Designing an antibody against a helical face of an Enterococcus DUF4298 protein

The site on this DUF4298 domain-containing protein from Enterococcus poses a mixed chemical problem. Its helices set many carboxylates beside tyrosines, leucines and a methionine, so a binder must bury nonpolar surface without stranding charges away from water or a partner.

Target sequence: MEDYRHIVEQEKTLNAYEVKLKELSQLLDFFEENRPGFQALMDYYTSEQRMHDLEDDHSGRLPEGLHRGVLSEDLIYNCYSDYREQSIRMLEIATHFFKEV

Starting antibody Fv: VH: EVQLVESGGGLVQPGGSLRLSCAASGFSLKNYRMHWVRQAPGKGLEWVAYIRVGGSYTYYADSVKGRFTISADTSKNTAYLQMNSLRAEDTAVYYCARRQRKSYDDKSHESKDYYWGQGTLVTVSS VL: DIQMTQSPSSLSASVGDRVTITCRASQSVFFFLAWYQQKPGKAPKLLIYSMFLLQSGVPSRFSGSRSGTDFTLTISSLQPEDFATYYCQQRPFRQITFGQGTKVEIK

Modelled complex:
Amino acid sequence: MEDYRHIVEQEKTLNAYEVKLKELSQLLDFFEENRPGFQALMDYYTSEQRMHDLEDDHSGRLPEGLHRGVLSEDLIYNCYSDYREQSIRMLEIATHFFKEV
Amino acid sequence: EVQLVESGGGLVQPGGSLRLSCAASGFSLKNYRMHWVRQAPGKGLEWVAYIRVGGSYTYYADSVKGRFTISADTSKNTAYLQMNSLRAEDTAVYYCARRQRKSYDDKSHESKDYYWGQGTLVTVSS
Amino acid sequence: DIQMTQSPSSLSASVGDRVTITCRASQSVFFFLAWYQQKPGKAPKLLIYSMFLLQSGVPSRFSGSRSGTDFTLTISSLQPEDFATYYCQQRPFRQITFGQGTKVEIK
Repeated sequence: MEDYRHIVEQEKTLNAYEVKLKELSQLLDFFEENRPGFQALMDYYTSEQRMHDLEDDHSGRLPEGLHRGVLSEDLIYNCYSDYREQSIRMLEIATHFFKEV
Repeated sequence: EVQLVESGGGLVQPGGSLRLSCAASGFSLKNYRMHWVRQAPGKGLEWVAYIRVGGSYTYYADSVKGRFTISADTSKNTAYLQMNSLRAEDTAVYYCARRQRKSYDDKSHESKDYYWGQGTLVTVSS
Repeated sequence: DIQMTQSPSSLSASVGDRVTITCRASQSVFFFLAWYQQKPGKAPKLLIYSMFLLQSGVPSRFSGSRSGTDFTLTISSLQPEDFATYYCQQRPFRQITFGQGTKVEIK
């Protein structure tokens, strides 16, 4: 009667990992495929062009409807910082996996 | 209005402990990046600790690592600095600070300072 | 940790003088550098952000610039209210890193 509960629980765990590994693969594909885009964002962050855009924003010359999060003090920095933190986290998770399996 | 109020400073003997509080009002601490910064008498500013409230990571200056712990309680809207194994060189005014946040809809081009508390004095002396 | 080295550590100047203060980071990957003014018993006050942009309400006699790897705060004509300690600041990974400060005193 309880003879097959262990199969049910293992099937549940397997299915959960299959779903999450598919989701993870799609996320990793994004970061892998979009490395040039991230590099372009970082290049813009340290660029002379961004300094000129900051001057335009400071002087009120940018269109009112233009989304300008890339000109804020924090948003590119926070993106870089979060990416760095998640990269460290991925290394920690991978290290644990190889020590146990 | 955003306000940060530090408390819990005082006189303590070397080797002792204190817990500093940073009560926030005018915003929810959740998802903000909070810092502790200290200034010893007659000395410059020294960053002490960082937390992203709701995140998994905390960071500390080498001078306090292993002795100090930053934390936050969103239900009380308060950040904390637990200071253990206090030394004479920990004597300072302790400030909490929050980064100002620019909204996408904010048409001000003014860059944002940190919001600072007024500080709480910690004196470590026998 | 990133080190911020300011020079000079102190200077004496008269009202009307041009004053320059230099800051160098031991490691810098960003144009994000700020200058703060602090008077005794007060929290730091932001003067310059993003190397050269003036904070609202800051007089135009303050300016920030970069020359090579050095960042400079300039006060073009020193005023009595400018006698204070000045700090450069960067935000390396999750930290607030300050220079050691430059005290500007009355000559």

HC and LC mark the antibody's heavy and light chains, each numbered sequentially, and unprefixed residues belong to the target. Structures and outcomes alike are computed, with each effect drawn from comparing predicted interfaces rather than from measurement. Each trial is judged against the working design, the best so far, and its changes are kept only where stated.

1. LC F30→E with LC F52→L is expected to hurt. LC F52 rests against M51 and E55, while LC F30 only grazes T46. The variant cannot be placed reliably, so lost aromatic surface and added negative charge are both possible causes.

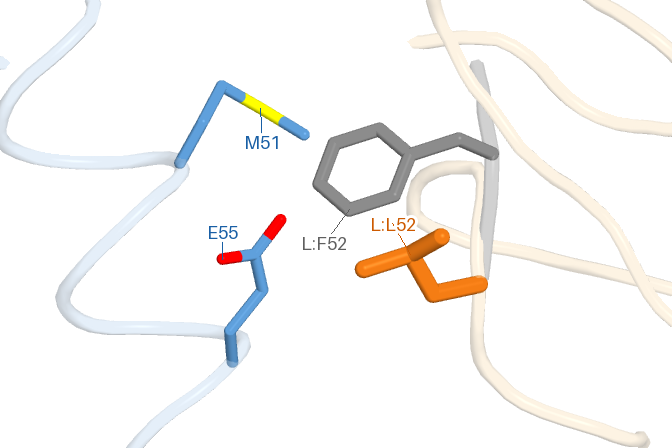
LC F52→L beside M51 and E55, with the old side chain gray, the new one orange and target residues blue. The close-ups each come from a single predicted structure, whose polar contacts are dashed; the description keeps to bonds found in a majority of the models.

2. HC R99→G with HC K107→Y comes out behind in the prediction. HC R99 forms salt bridges with E73 and D74, and HC K107 touches E64. No dependable pose emerges, plausibly because glycine leaves the acidic pair without that partner.

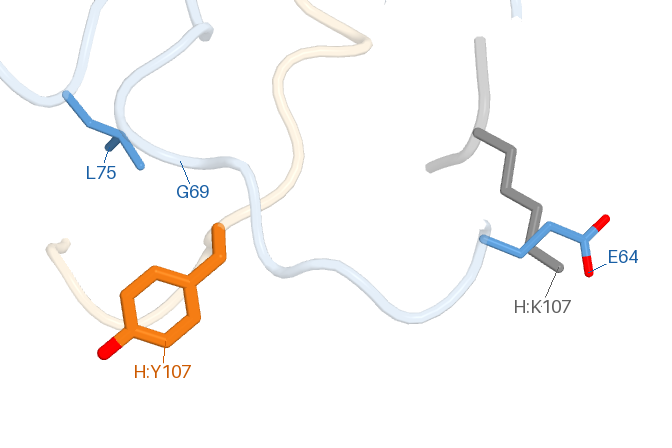
HC K107→Y near E64, G69 and L75, with the variant overlaid on the earlier pose.

3. LC Y49→N, LC P92→F and LC R94→Y together leave the prediction about level. The asparagine hydrogen-bonds to E73 and the phenylalanine reaches Y45 and T46, but the salt bridges from LC R94 to D82 and E85, and from LC R91 to D74, disappear. Gains and losses may cancel.

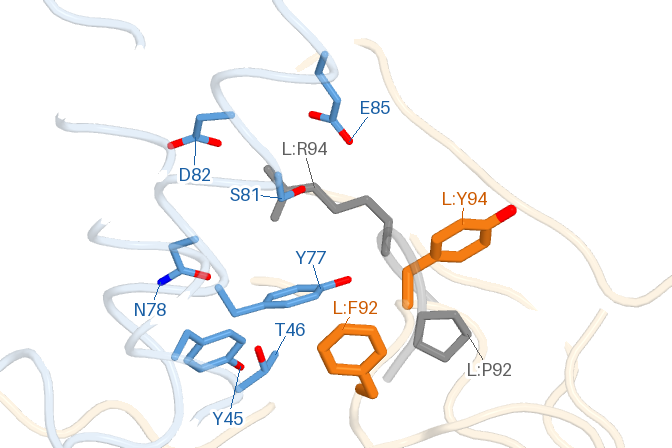
LC R94→Y and LC P92→F among Y45, T46, Y77, D82 and E85.

4. HC K107→Y with LC L53→F is expected to give a stronger binder, and both are kept. The leucine touches L54 and H58, whereas the broader phenylalanine also covers M51 and E55, probably burying more of that helix. HC position 107 trades E64 for H67. Neither change can take sole credit, but the tyrosine's acceptance here casts suspicion on HC R99→G in trial 2.

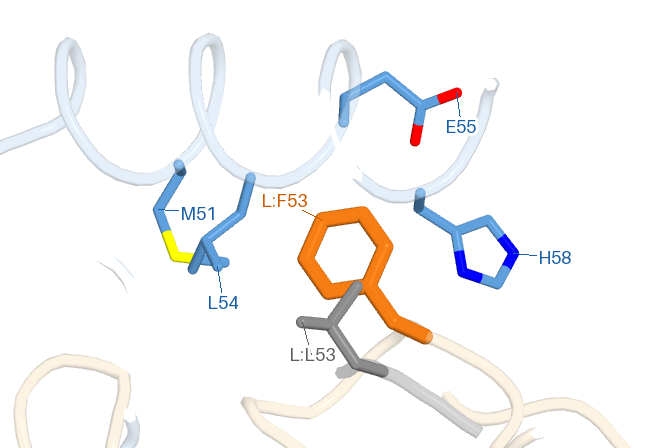
LC L53→F against M51, L54, E55 and H58.

5. With LC F31→H and LC Y49→H, binding is less likely by the model. LC H31 gains hydrogen bonds to R50 and the Y45 backbone but loses the phenylalanine's contact with E48. LC H49 gives up the tyrosine's hydrogen bond to H58. The new polar contacts apparently do not repay what the larger rings provide.

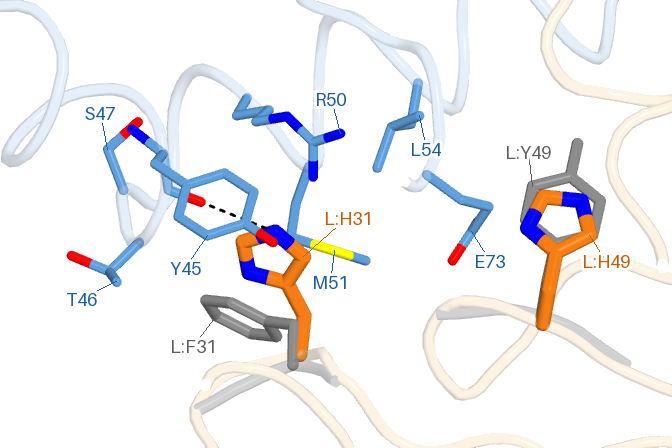
LC F31→H and LC Y49→H near Y45, T46, R50, M51 and E73.

6. HC R99→H with LC Y49→N falls far behind in the prediction, with no trustworthy pose. The salt bridge from HC R99 to D74 and the hydrogen bond from LC Y49 to H58 are both at stake. Since the asparagine was tolerated in trial 3, the short, mostly neutral histidine is the likelier cause.

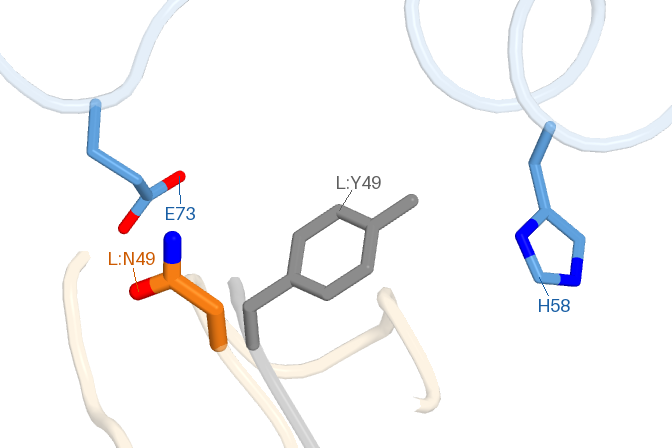
LC Y49→N near H58 and E73, superimposed on the earlier pose.

7. HC S56→D, HC R99→K and LC F53→M are expected to hurt severely, and the complex is again uncertain. Lysine keeps the charge facing D74 but lacks arginine's flat hydrogen-bonding group. Methionine removes the ring covering M51 and L54, and aspartate adds charge where serine has no lasting contact. Any could contribute.

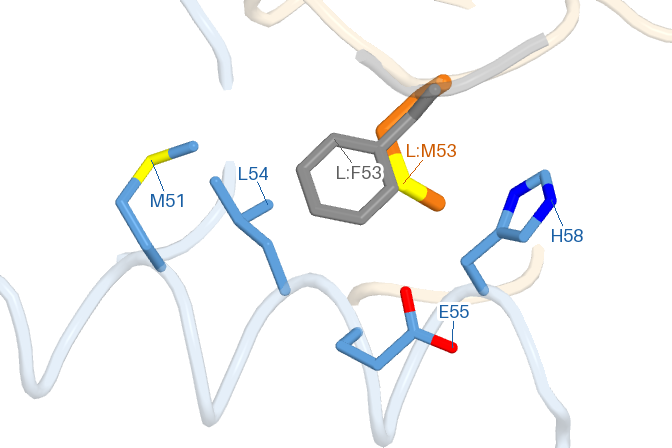
LC F53→M near M51, L54, E55 and H58, laid over the earlier pose.

8. HC E110→G, HC K112→Y and LC R94→G yield a weaker predicted binder. The tyrosine adds contacts with S72 and the L71 backbone, and losing LC R94 removes a like charge beside R84. However, HC R33 loses its salt bridge to D82, and the glycines contribute little contact and may loosen their loops.

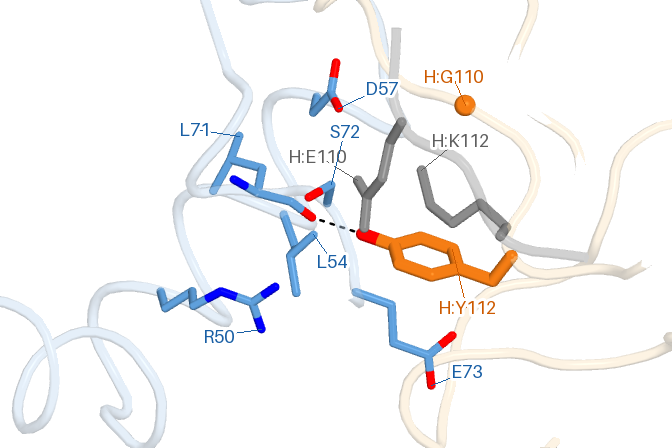
HC K112→Y and HC E110→G around L71, S72 and E73.

9. HC S111→K with LC R94→V comes out behind in the model. The valine meets Y77 in place of R84, and the lysine, like the serine, finds no stable partner. The pose shifts, costing HC R99 its packing against D74 and LC F32 its contact with T46, which may outweigh the relief of repulsion.

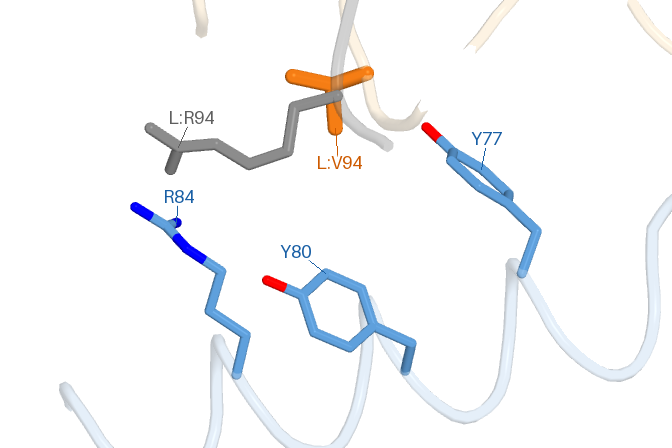
LC R94→V beside Y77, Y80 and R84.

10. HC Y107→D, LC F53→I and LC L54→K make binding much less likely by the model, which finds no convincing arrangement. The changes remove the rings lying against H67 and the helix around M51, and place a charge near H58. Losing both aromatics is a plausible explanation.

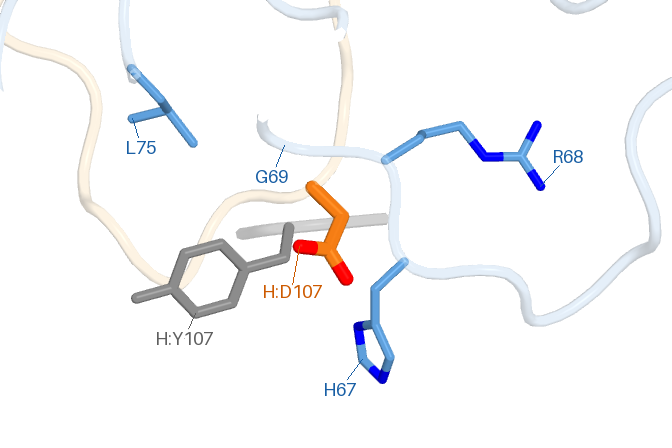
HC Y107→D near H67, R68, G69 and L75.

11. HC G55→F with HC Y59→H is expected to help, and both join the working design. Phenylalanine lies against D82, where glycine offers no contact, while neither residue at HC position 59 engages the target steadily. HC Y57 also gains a hydrogen bond to S81. A closer fit of this loop may offset the lost salt bridge between HC R33 and D82.

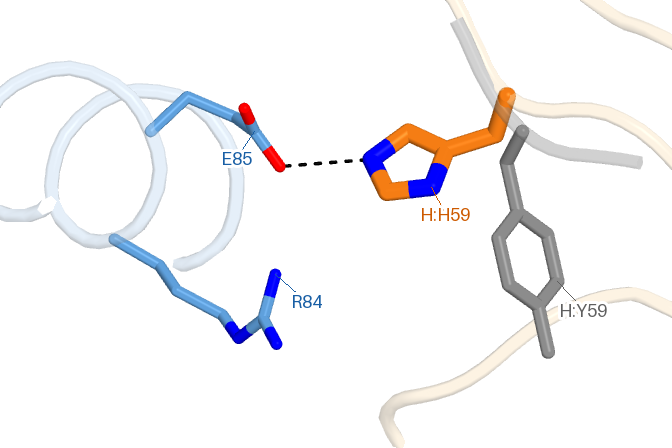
HC Y59→H near R84 and E85.

12. LC F93→P with LC R94→G is expected to weaken binding. The phenylalanine spans Y45, T46 and Y80, but proline reaches only Y80. As LC R94 merely brushes Y77, the lost ring seems the larger cost, although both changes could reshape the loop.

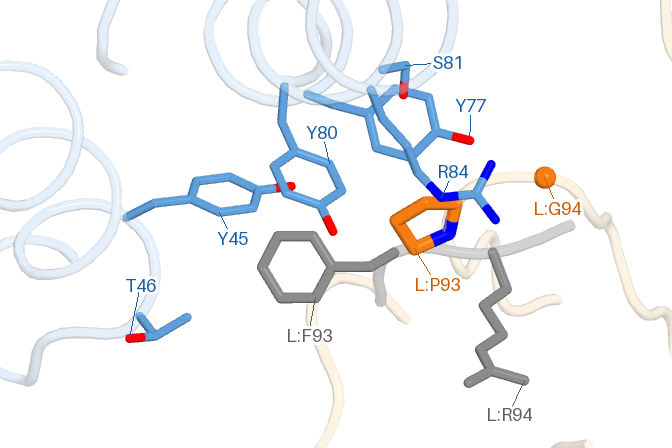
LC F93→P and LC R94→G facing Y45, T46, Y77 and Y80.

13. HC R101→D, HC Y104→S and HC K112→D come out ahead in the prediction and are carried forward. The arginine and tyrosine give up L75, but HC D101 hydrogen-bonds to S72, and HC D112 bonds to the backbone of E73 instead of L71. HC R99 forms a salt bridge with E73. The shorter side chains may seat the loop better, despite the like charges of HC D112 and E73.

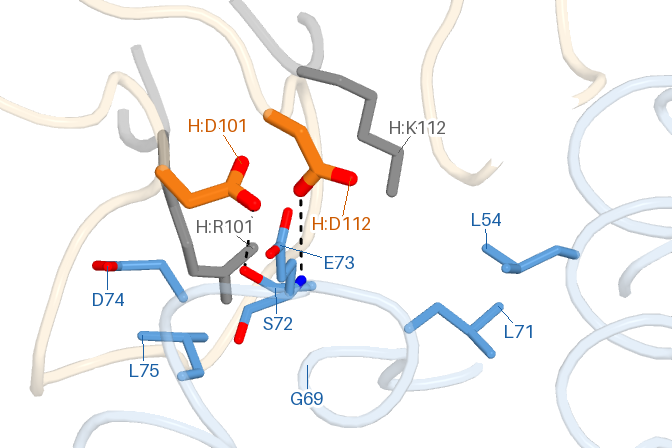
HC K112→D and HC R101→D around L71, S72, E73 and L75.

14. HC H109→P with LC F32→I is expected to give a far weaker binder. Proline abandons the histidine's contacts with R68, L71 and S72, while isoleucine retains Y45 and E73 but loses T46. The bond from HC D101 to S72 also goes, suggesting that proline disturbs the surrounding loop.

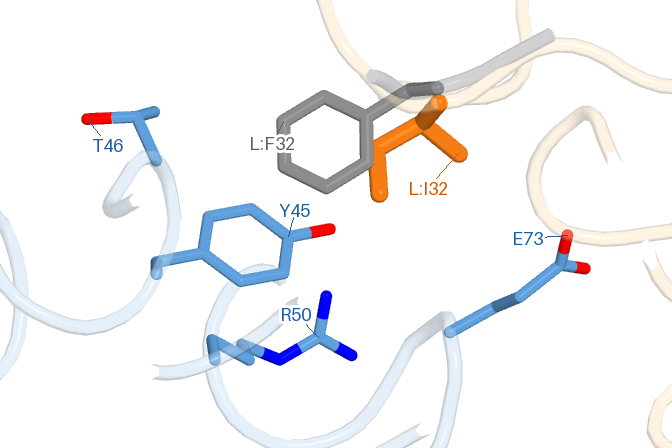
LC F32→I near Y45, T46 and E73.

15. HC Y57→W with LC F53→Y trails by a wide margin in the prediction. Tryptophan touches only Q86, forfeiting the tyrosine's hydrogen bonds to S81 and D82 and its contact with E85. LC Y53 holds L54 and H58 but loses M51 and E55. Both sites seem to need more than just an aromatic ring.

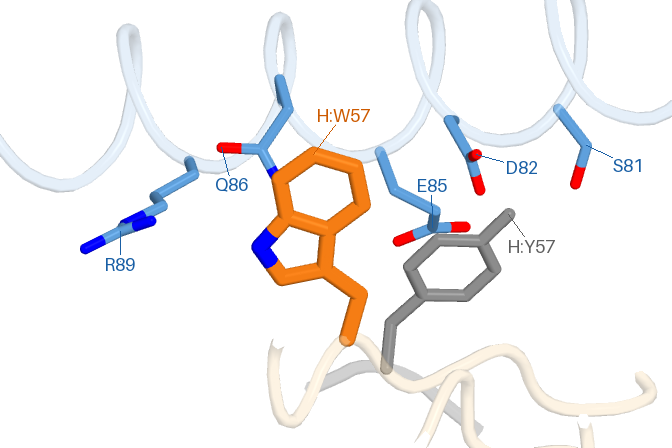
HC Y57→W beside S81, D82, E85 and Q86.

16. HC Y57→N with HC Y107→S lowers the modelled likelihood of binding. Asparagine keeps only E85, probably lacking the reach to bond with S81 and D82. Serine loses the tyrosine's contact with L75 and its backbone hydrogen bond to G69.

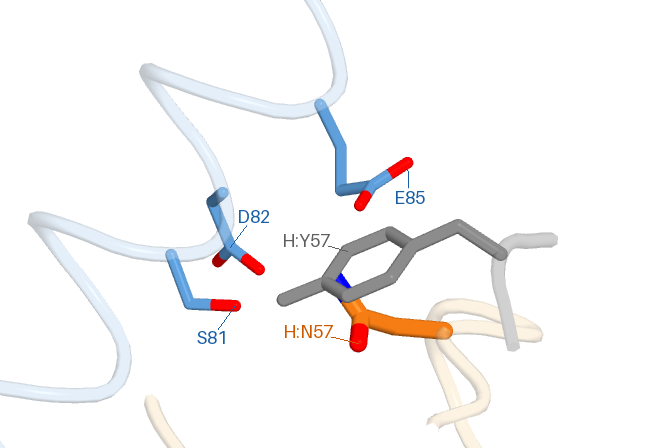
HC Y57→N beside S81, D82 and E85.

17. HC H109→Y, LC F30→Q and LC F31→I are expected to hurt. The tyrosine keeps L71 and S72 but not R68, the glutamine scarcely reaches T46, and the isoleucine retains M51 while losing T46 and E48. Thinner coverage around T46 is one likely cost.

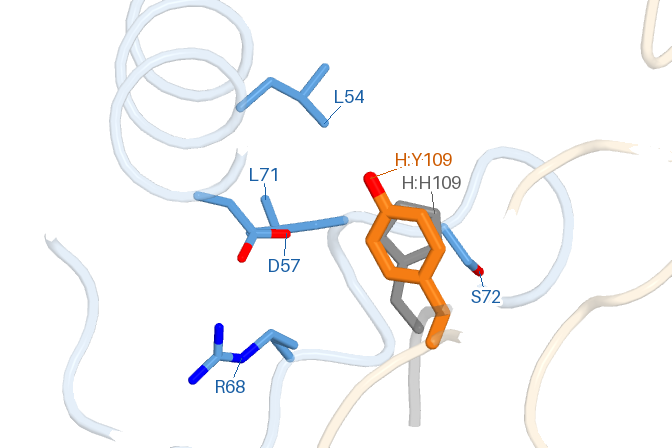
HC H109→Y near R68, L71 and S72.

18. LC F30→Y with LC S50→G ends up behind in the prediction. Tyrosine preserves the contact with T46, but glycine nearly loses serine's contact with M51. Farther away, HC D101 loses its bond to S72 and approaches the like-charged D74. The local contacts do not explain that rearrangement.

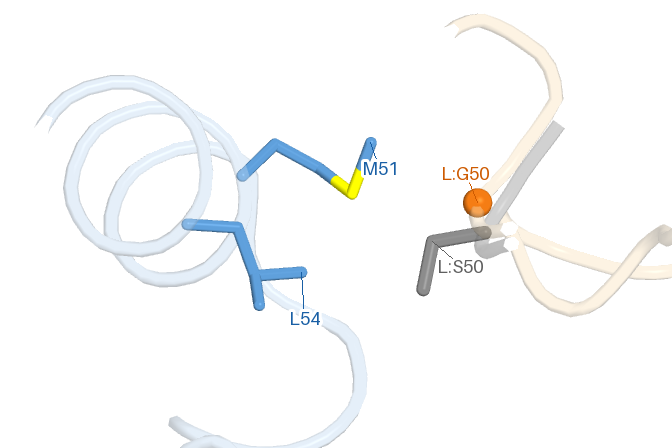
LC S50→G beside M51 and L54.

The best design overall is that of trial 13, which also carries the changes from trials 4 and 11. It comes out far ahead of the start in the prediction, although its modelled interface is only moderately confident.

Final Fv: VH: EVQLVESGGGLVQPGGSLRLSCAASGFSLKNYRMHWVRQAPGKGLEWVAYIRVGFSYTHYADSVKGRFTISADTSKNTAYLQMNSLRAEDTAVYYCARRQDKSSDDYSHESDDYYWGQGTLVTVSS VL: DIQMTQSPSSLSASVGDRVTITCRASQSVFFFLAWYQQKPGKAPKLLIYSMFFLQSGVPSRFSGSRSGTDFTLTISSLQPEDFATYYCQQRPFRQITFGQGTKVEIK

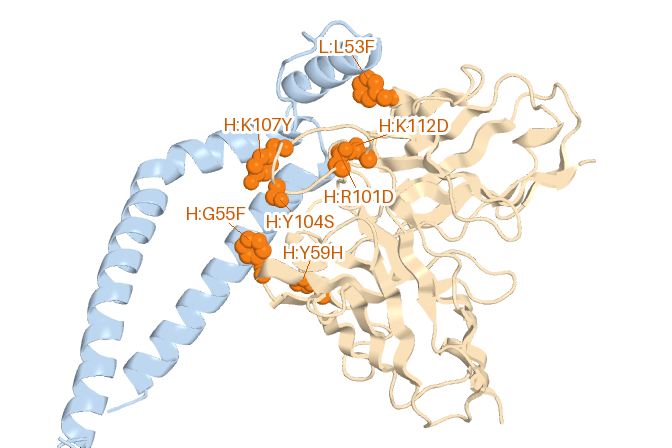
The final complex, with the target pale blue, the binder pale orange and side chains that differ from the start as orange spheres.

Because changes always come in groups, the preferences of single positions remain inferences. The predictions favor phenylalanines at LC positions 30, 31, 32, 52, 53 and 93, covering the surface formed by Y45, T46, M51, L54 and Y80. They favor arginine at HC 99 against E73 and D74, with LC R91 and HC R52 supplying further salt bridges to D74 and D82. Along the helix from S81 to Q86, they favor a hydrogen-bonding tyrosine at HC 57, flanked by HC F55 and HC H59. The stretch from R68 to L75 suits HC Y107, HC H109 and short hydrogen-bond acceptors at HC 101 and 112.

The predictions argue against replacing HC R99, even with lysine, against exchanging HC Y57 or LC F53, even for another aromatic, and against putting glycine or proline at contact positions. Nor do they reward positive charge in itself, since this acidic site appears to want it only where it pairs well with a carboxylate.